Target: FCP1 homology domain-containing protein, from Hymenobacter (the sequence may be one domain of it): MIKLYLDIDGVLLTAKHTQAAVGVDAFVDFVTSQFDCYWLTTHCKGDSATALRYVAQFLEPTTVEKLRKAVQPTNWDTLKTEAIDMRSAFYWLDDRPLPVEVAQLRARGVQSRLLL

Starting nanobody, the first working design: QVQLQESGGGLVMTGGSLRLSCAVSGRTDSLFLVAWFRQAPGKEREFVSGMYWAVGSTYSADSVKDRFTISRDKTKNTVYLQMNSLKPEDTAVYYCAATDRLIFFGGTKPEQYDYWGQGTQVTVSS

The two are predicted to dock like this:
Amino acid sequence: MIKLYLDIDGVLLTAKHTQAAVGVDAFVDFVTSQFDCYWLTTHCKGDSATALRYVAQFLEPTTVEKLRKAVQPTNWDTLKTEAIDMRSAFYWLDDRPLPVEVAQLRARGVQSRLLL
Amino acid sequence: QVQLQESGGGLVMTGGSLRLSCAVSGRTDSLFLVAWFRQAPGKEREFVSGMYWAVGSTYSADSVKDRFTISRDKTKNTVYLQMNSLKPEDTAVYYCAATDRLIFFGGTKPEQYDYWGQGTQVTVSS
């Protein structure tokens, strides 16, 4: 399966006036069934618990359970690109990647894998 | 390329029901989302209901989610919009739309969709 790296803010939750993004339950059902999913978010550095507690404030319990079962944690320090397996087939969903992260993807010829 | 053709529109009384159909043809295996939009006179097209094609998961605008249901018949490559408890404000041209691009913000914007039907008129009278 293709790897999918997921941010939370601006992806699963709206960035302004934080709430569930429109269609998020169907989106989660789709991506957790079709992709090998990974948390790539400031809410996950080595462990999924913080990310799950955060989304649980806004998302339906059944959707949170799909995320708990299917989305794996990542570990990174400064840049999200530290956690991406650049040699894999992957997509990265993030609305606000850092310019240096975009440049790293471009240098590897994989910028098209970043979905804004 | 994908072709979409809506049907099933018409005149219906407030409180009535109508089922719209969208025949989907062409390269349907590559579709990501199929959705219904509507456009009332003098207004912009607005999202009604959508479906992730591969898994059949659906979502709807809050204004219709208790009354409208999107579904599909895989054997006919047809998408339906079942509209119940119709109100005069549901009067609009209804469009079927599709995209084969991965959409990460729910797929509620018309510009996210590349393939469009011609539309079918729904008129709800009091």

The structures here, and every gain or loss in binding, are computed predictions; nothing was measured. Numbering runs sequentially along each chain as shown.

## Round 1: Y59A

Y59 sits in the binder's second loop, CDR2, where its ring packed against the target's G23 and A26. The mutation cut that side chain back to a single methyl group.

The result was a predicted loss of binding, plain but not drastic, and Y59 stayed. A59 made only marginal contact with G23 and A26. In CDR3, F104 also let go of the target's D94 and D95, while L102 picked up F35 and the backbone of G106 formed an H-bond with V22. The likely reason for the loss is the missing aromatic surface, which the new contacts did not make up for.

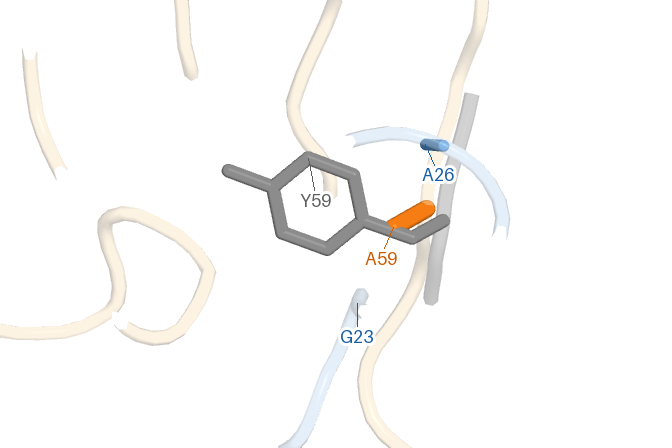
Y59A in close-up, with the old side chain in gray, the new one in orange and the target's G23 and A26 in blue. Throughout, dashed lines are the polar contacts of just the one model drawn; the text counts only contacts that most of the models share.

## Round 2: V55D and I103L

Two mutations went in together. V55, in CDR2, packed on the target's F30 and Q34. I103, in CDR3, made only slight contact with the target's F27.

Together they brought a large predicted loss, and the working design was left unchanged. The model did not settle on a dependable placement for this variant, so its new contacts cannot be read. V55D probably did harm by putting a negative charge where a greasy side chain had faced F30, but the pair was never separated, so I103L may have contributed.

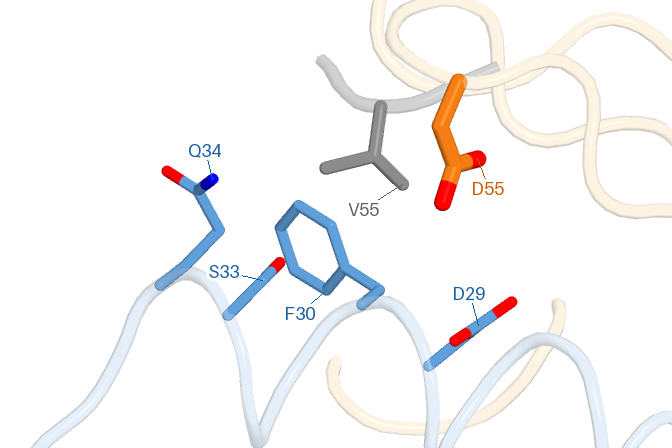
V55D in close-up, with the target's D29, F30, S33 and Q34.

## Round 3: L102R and F104W

Both mutations fell in CDR3. L102 packed on the target's L115. F104 was the busiest residue of the loop, touching the target's V11, L93, D94, D95 and L116.

A large predicted loss followed, and neither mutation was kept. Here too the predicted placement was too uncertain for contacts to be trusted. One plausible cause is the charge that L102R brought to a greasy patch around L115; the larger ring of W104 may also have fitted poorly. The round cannot tell the two apart.

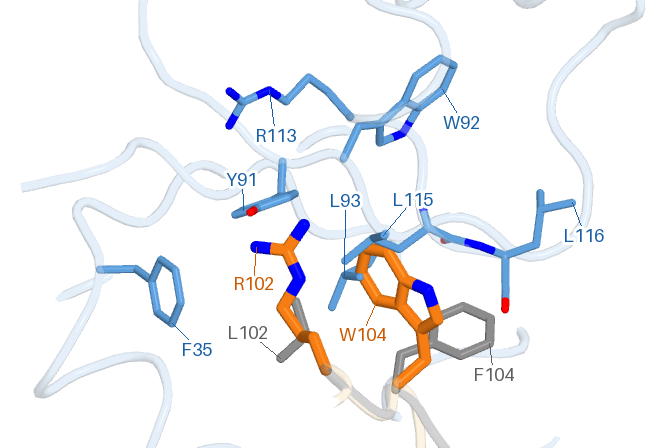
L102R and F104W, the variant laid onto the earlier design's pose, near the target's F35, Y91, L93, L115 and L116.

## Round 4: R101K and F104P

R101, in CDR3, had no steady contact with the target, and lysine keeps its positive charge. The second mutation returned to F104, replacing the ring that touched V11, L93, D94, D95 and L116 with the small, rigid proline.

Predicted binding hardly moved, and the working design stood. K101 still had no steady contact, and P104 kept only L93. Losing so many contacts at 104 would be expected to cost something; the modelled contacts do not explain why it didn't.

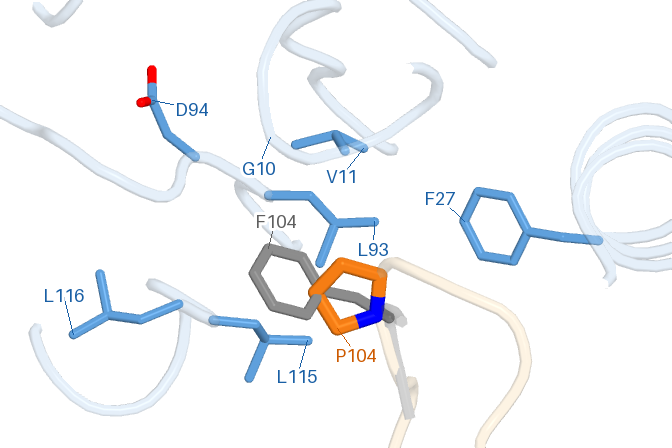
F104P in close-up, with the target's G10, V11, F27, L93, D94, L115 and L116.

## Round 5: D29S and I103V

The binder's own D29, in CDR1, had no steady contact with the target. I103 in CDR3 only grazed the target's F27. The mutations removed a charge at the first position and trimmed one carbon from the second.

No real change was predicted, and both original residues remained. S29 was as detached as D29 had been, and V103 grazed F27 just as I103 had. Positions that touch the target so little probably have little to offer through changes this mild.

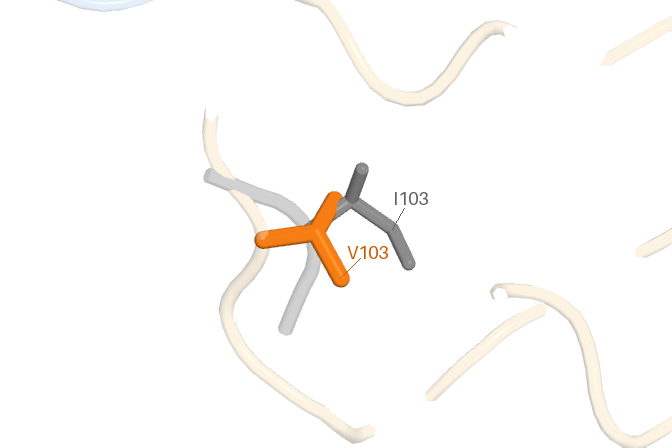
I103V in close-up, with no target residue close enough to be drawn.

## Round 6: S57T and F104V

S57, in CDR2, packed on the target's A26 and D29 and formed an H-bond to D29. T57 would keep a hydroxyl and add a methyl group. In CDR3, F104 was replaced by valine, a much smaller greasy side chain, at the spot facing V11, L93, D94, D95 and L116.

The pair took a large predicted loss and was set aside. With no reliable placement for the variant, its contacts are unknown. Valine may have been too small to fill the space of the ring, yet the added bulk of T57 beside D29 is an equally open suspect.

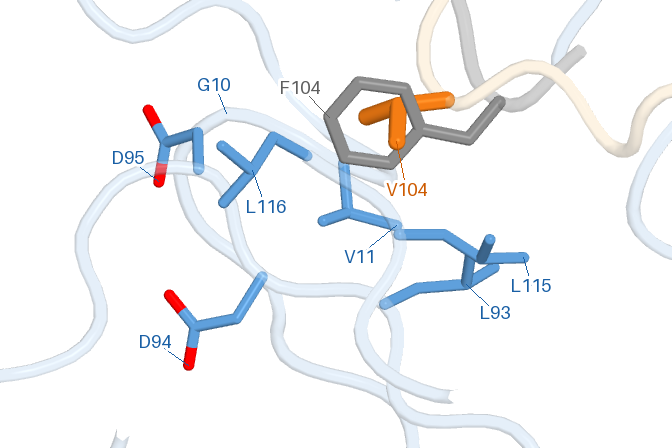
F104V in close-up, with the target's G10, V11, L93, D94, D95, L115 and L116.

## Round 7: F104I and G106A

F104 still held its contacts with V11, L93, D94, D95 and L116, and this time isoleucine took its place. Nearby in CDR3, G106 lightly touched the target's V22; alanine added a methyl group there.

Binding was predicted to stay about level, so the working design did not change. I104 moved onto a different greasy set, the target's L4, F27, Y91, L93 and L115, and A106 packed on G23. L102 gained Y91, while T108 lost V22. The likely reading is that one set of greasy contacts made up for another.

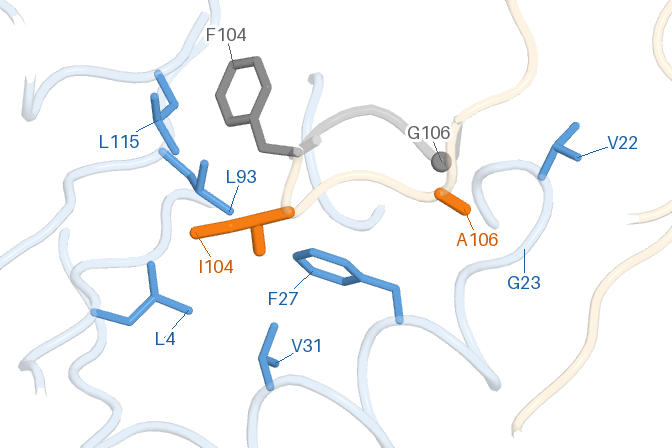
F104I and G106A, the old binder laid onto the new pose, with the target's L4, V22, G23, F27, L93 and L115.

## Round 8: Y59Q

Y59 came up again, still packed on the target's G23 and A26. Glutamine is polar and has no ring.

The change cost binding in the prediction, again a plain loss, and Y59 was retained. The side chain of Q59 formed an H-bond to the backbone of G23, but its packing was gone. As with Y59A, the missing aromatic surface is the probable cause, and one H-bond did not appear to pay for it.

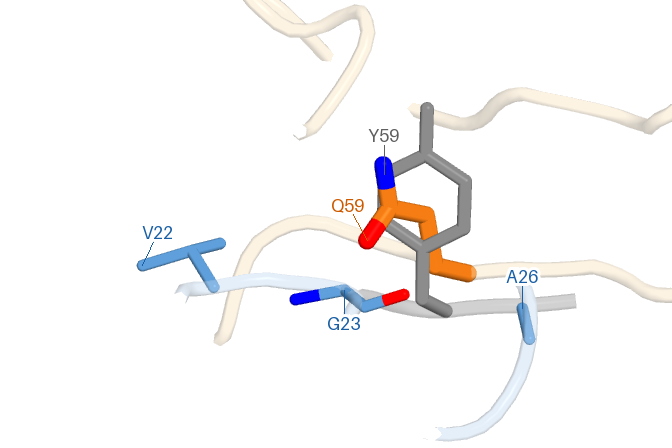
Y59Q in close-up, with the target's V22, G23 and A26.

## Round 9: F105M

F105, in CDR3, packed on the target's G10. Methionine is also greasy, but it is flexible where phenylalanine is flat and rigid.

Neither a gain nor a loss of note was predicted, and F105 stayed in place. M105 reached further, packing on G10, V11 and T14. Next to it, F104 gained F27 and L115 but gave up D94 and D95. The extra reach was probably offset by those shifts, though the contacts alone do not prove it.

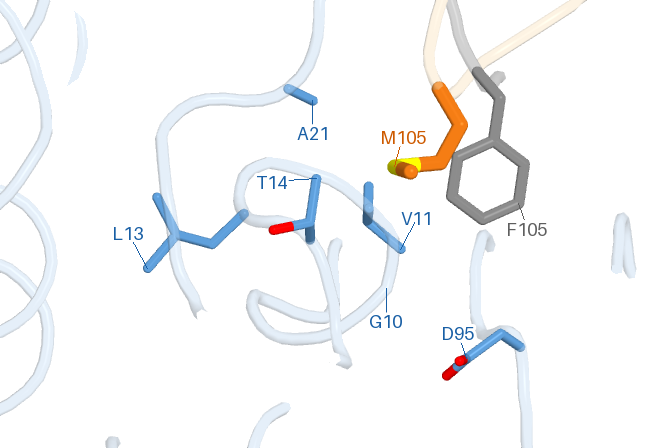
F105M in close-up, with the target's G10, V11, L13, T14, A21 and D95.

## Round 10: T58Y and F104Y

T58, in CDR2, only brushed the target's A26. F104 kept its place against V11, L93, D94, D95 and L116, and tyrosine would hold on to the ring while adding a hydroxyl.

This pair gave a plain predicted gain, and both mutations were carried into the working design. Y58 still only brushed A26. Y104 packed on V11, F27, L93 and L116, and its side chain formed an H-bond to the backbone of L115. F105 gained T14, the backbone of G106 formed an H-bond with V22, and T108 lost V22. A ring that can also form an H-bond probably suits this mostly greasy site, although Y58 was never tested apart from it.

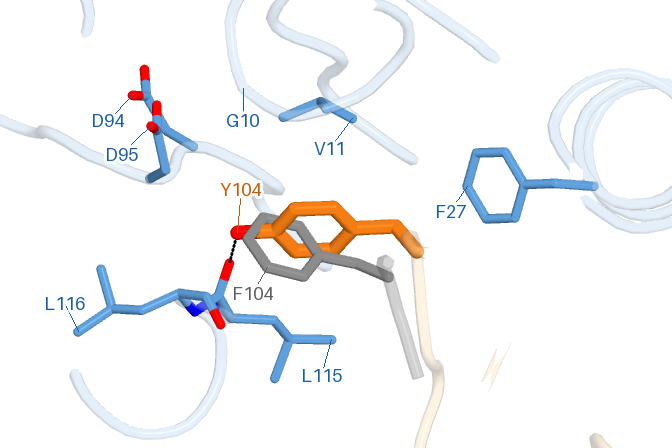
F104Y in close-up, with the target's G10, V11, F27, D94, D95, L115 and L116.

## Round 11: G106I

In the new working design, the backbone of G106 held an H-bond with the target's V22. Isoleucine put a bulky, branched side chain at that point.

It led to a predicted loss, and G106 was kept. I106 packed on G23, but the H-bond with V22 disappeared. Y104 lost both its packing on F27 and its H-bond to L115, and L102 came away from F30. The bulk of isoleucine probably pushed the loop out of its close fit.

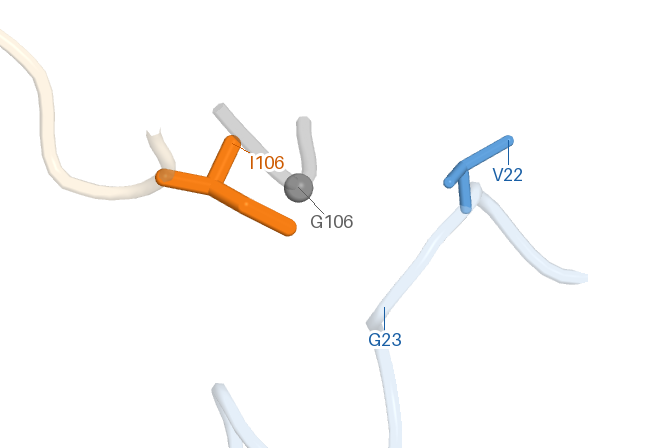
G106I in close-up, with the target's V22 and G23.

## Round 12: L31N

L31, in CDR1, had no steady contact with the target. Asparagine is similar in size but polar.

A plain gain was predicted, and N31 joined the working design. The new side chain made only light contact with the target's F30 and F35. A54 now packed on F30, while F32 lost its own packing there. These small exchanges do not clearly explain the gain; replacing an unused greasy side chain with a polar one may have helped, but that is a guess.

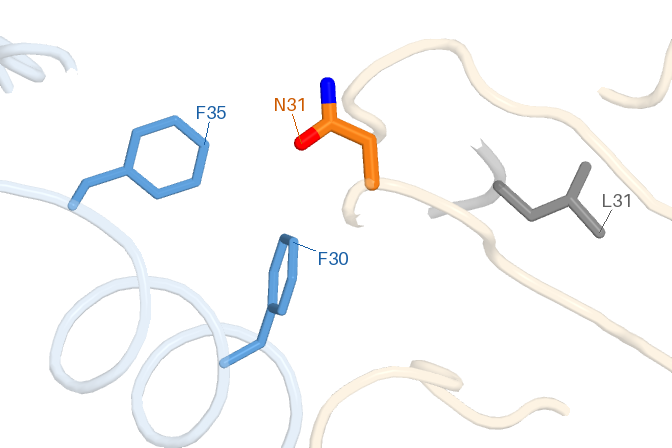
L31N, the old binder laid onto the new pose, with the target's F30 and F35.

## Round 13: S30R and F105R

S30, in CDR1, lightly touched the target's F30 and Q34. F105, in CDR3, by now packed on G10, V11, T14 and A21. Both became arginine, which is long and positively charged.

The prediction was a plain gain, and both arginines entered the working design. R30 packed on Q34, and its side chain formed an H-bond to that residue's backbone. R105 kept G10 and V11, added an H-bond to the backbone of G10, and formed a salt bridge with D95. Opposite charges meeting at D95 are the likeliest source of the gain, but the share of each arginine is unknown.

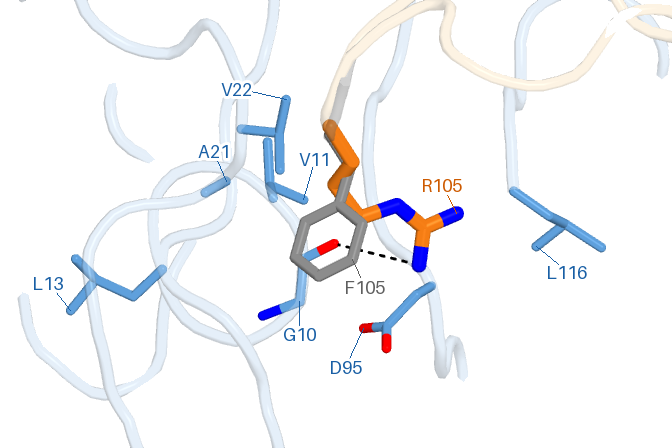
F105R in close-up, with the target's G10, V11, L13, A21, V22, D95 and L116.

## Round 14: A54S and R105I

A54, in CDR2, packed on the target's F30 and Q34. R105 held its salt bridge with D95, its H-bond to the backbone of G10, and its packing on G10 and V11. The mutations made the first residue polar and the second greasy and uncharged.

Together they produced a large predicted loss, and A54 and R105 were both retained. S54 only skimmed F30 and Q34, and I105 packed on F27 alone. R30 lost its packing on Q34, Y59 lost V22, and L102 lost L93. Isoleucine cannot form a salt bridge, which probably accounts for part of the damage, with A54S as a possible partner.

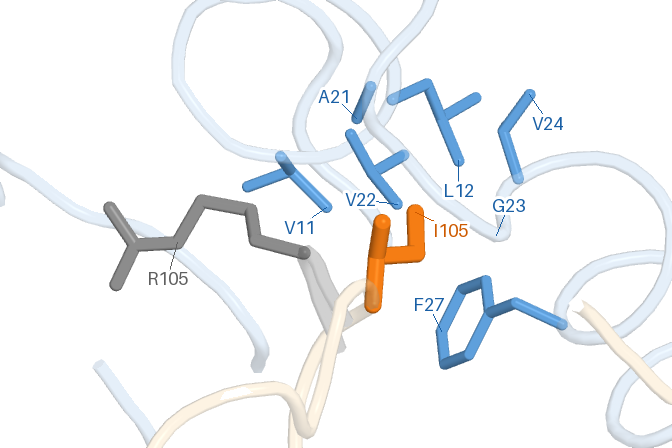
R105I in close-up, with the target's V11, L12, A21, V22, G23, V24 and F27.

## Round 15: Y52I and G106S

Y52, in CDR2, packed its ring on the target's A26, F27 and F30. G106, in CDR3, still held V22 by a backbone H-bond. Isoleucine is greasy but has no ring, and serine adds a small polar side chain.

A large loss was predicted, and the working design went on unaltered. The variant's placement was not dependable enough to show what replaced the old contacts. The loss of an aromatic ring beside F27 and F30 is a reasonable suspect, but G106S was present too.

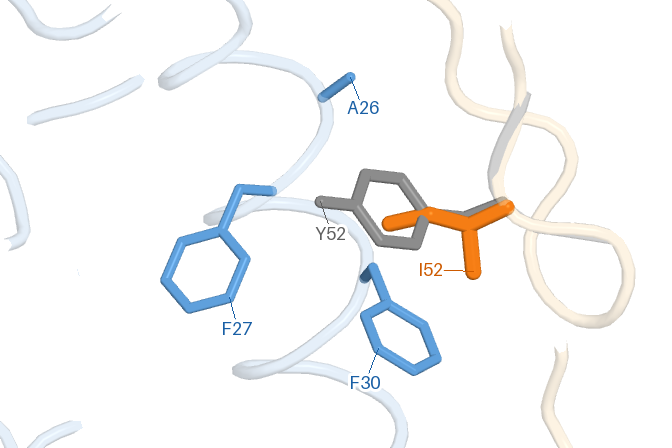
Y52I, the variant laid onto the earlier design's pose, with the target's A26, F27 and F30.

## Round 16: Y59W and Y104T

Y59 now packed on the target's V22 and G23, and tryptophan offered a larger ring. Y104 packed on V11, F27, L93, L115 and L116, with side-chain H-bonds to the backbone of L115 and L116. Threonine keeps a hydroxyl but loses the ring.

Predicted binding fell, a plain loss, and both tyrosines stayed. W59 packed on G23 and A26, while T104 touched only L93. R105 gained an H-bond to the backbone of L116, but R30 lost its packing on Q34, A54 lost F30, and L102 lost L93. The shrunken contact at 104 is the likelier cause, though W59 cannot be cleared.

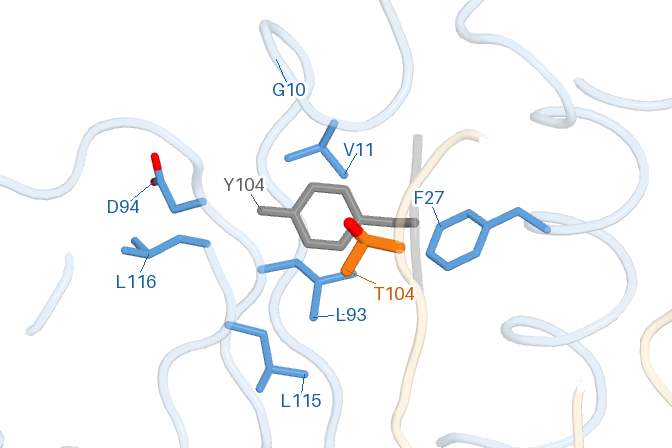
Y104T in close-up, with the target's G10, V11, F27, L93, D94, L115 and L116.

## Round 17: R30Y and Y104L

R30 packed on the target's Q34 and formed an H-bond to its backbone. Y104 kept the broad packing and the two H-bonds described in the previous round. The mutations gave CDR1 a ring in place of a charge, and CDR3 a greasy chain with neither ring nor hydroxyl.

This combination suffered a large predicted loss and was not adopted. Y30 packed on F35 instead of Q34, and L104 kept only F27 and L93. A54 lost F30, Y59 lost V22, and L102 lost L93. Leucine cannot form the side-chain H-bonds that Y104 made, which probably mattered, but the effect of R30Y was not isolated.

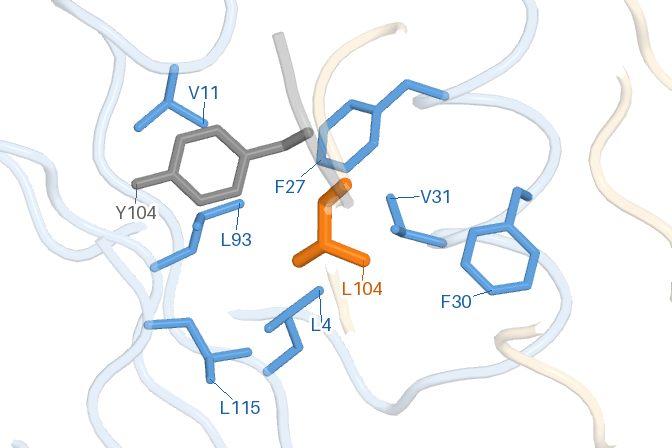
Y104L in close-up, with the target's L4, V11, F27, F30, V31, L93 and L115.

## Round 18: V55P and S57P

Both mutations put proline into CDR2. V55 packed on the target's F30 and Q34; S57 packed on A26 and D29 and formed an H-bond to D29.

The outcome was another large predicted loss, and V55 and S57 remained. P55 made only faint contact with D29. P57 still packed on A26 and D29, but without the H-bond. L102 gained L4 and F30 while losing Y91, and R30 lost its packing on Q34. Proline's side chain cannot form an H-bond, a likely part of the cost, alongside the lost packing at 55.

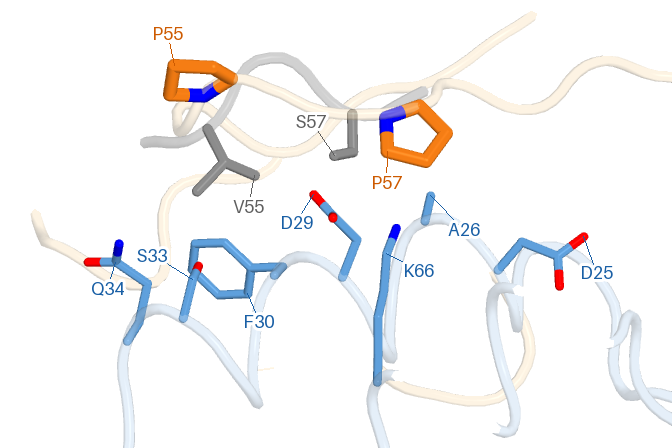
V55P and S57P in close-up, with the target's D25, A26, D29, F30, S33, Q34 and K66.

## The final design

The working design left standing carried S30R, L31N, T58Y, F104Y and F105R. Against the starting nanobody, it showed a large predicted gain.

Final nanobody: QVQLQESGGGLVMTGGSLRLSCAVSGRTDRNFLVAWFRQAPGKEREFVSGMYWAVGSYYSADSVKDRFTISRDKTKNTVYLQMNSLKPEDTAVYYCAATDRLIYRGGTKPEQYDYWGQGTQVTVSS

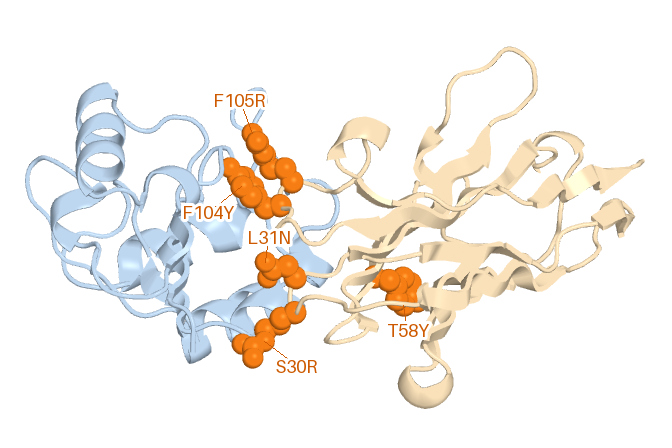
The whole final complex, with the target in pale blue, the binder in pale orange, and the side chains that differ from the start as orange spheres.

## What this target wants from a binder

The predictions favor a CDR3 that combines greasy packing with a few well-placed polar contacts. At 104, tyrosine fared best, packing among the target's V11, F27, L93, L115 and L116 while its side chain formed H-bonds to the backbone of L115 and L116. Proline and isoleucine in place of the original phenylalanine came in pairs that changed little; tryptophan, valine, threonine and leucine all came in losing pairs. At 102, a greasy side chain is the safer choice, since the one charged replacement belonged to a pair that lost heavily.

At 105, the predictions favor arginine, which can meet the negative charge of the target's D95. Methionine in place of phenylalanine made no real difference, and isoleucine in place of arginine was part of a large loss. Position 106 is best left as glycine: isoleucine alone was costly, serine sat in a losing pair, and alanine was tolerated in one neutral pair.

In CDR2, Y59 has the clearest support, because alanine and glutamine each lost binding on their own. Y52 looks valuable for its ring against F27 and F30, V55 for its greasy contact with F30 and Q34, and S57 for its H-bond to D29. A small greasy residue at 54 also seems to fit. The evidence for these four comes only from paired mutations.

In CDR1, asparagine at 31 helped by itself, for reasons the contacts leave unclear. Arginine at 30 arrived in a gaining pair and reaches Q34. The things to avoid, as far as these predictions go, are a negative charge at 55, prolines at 55 and 57 together, bulk at 106, and the loss of the ring at 59.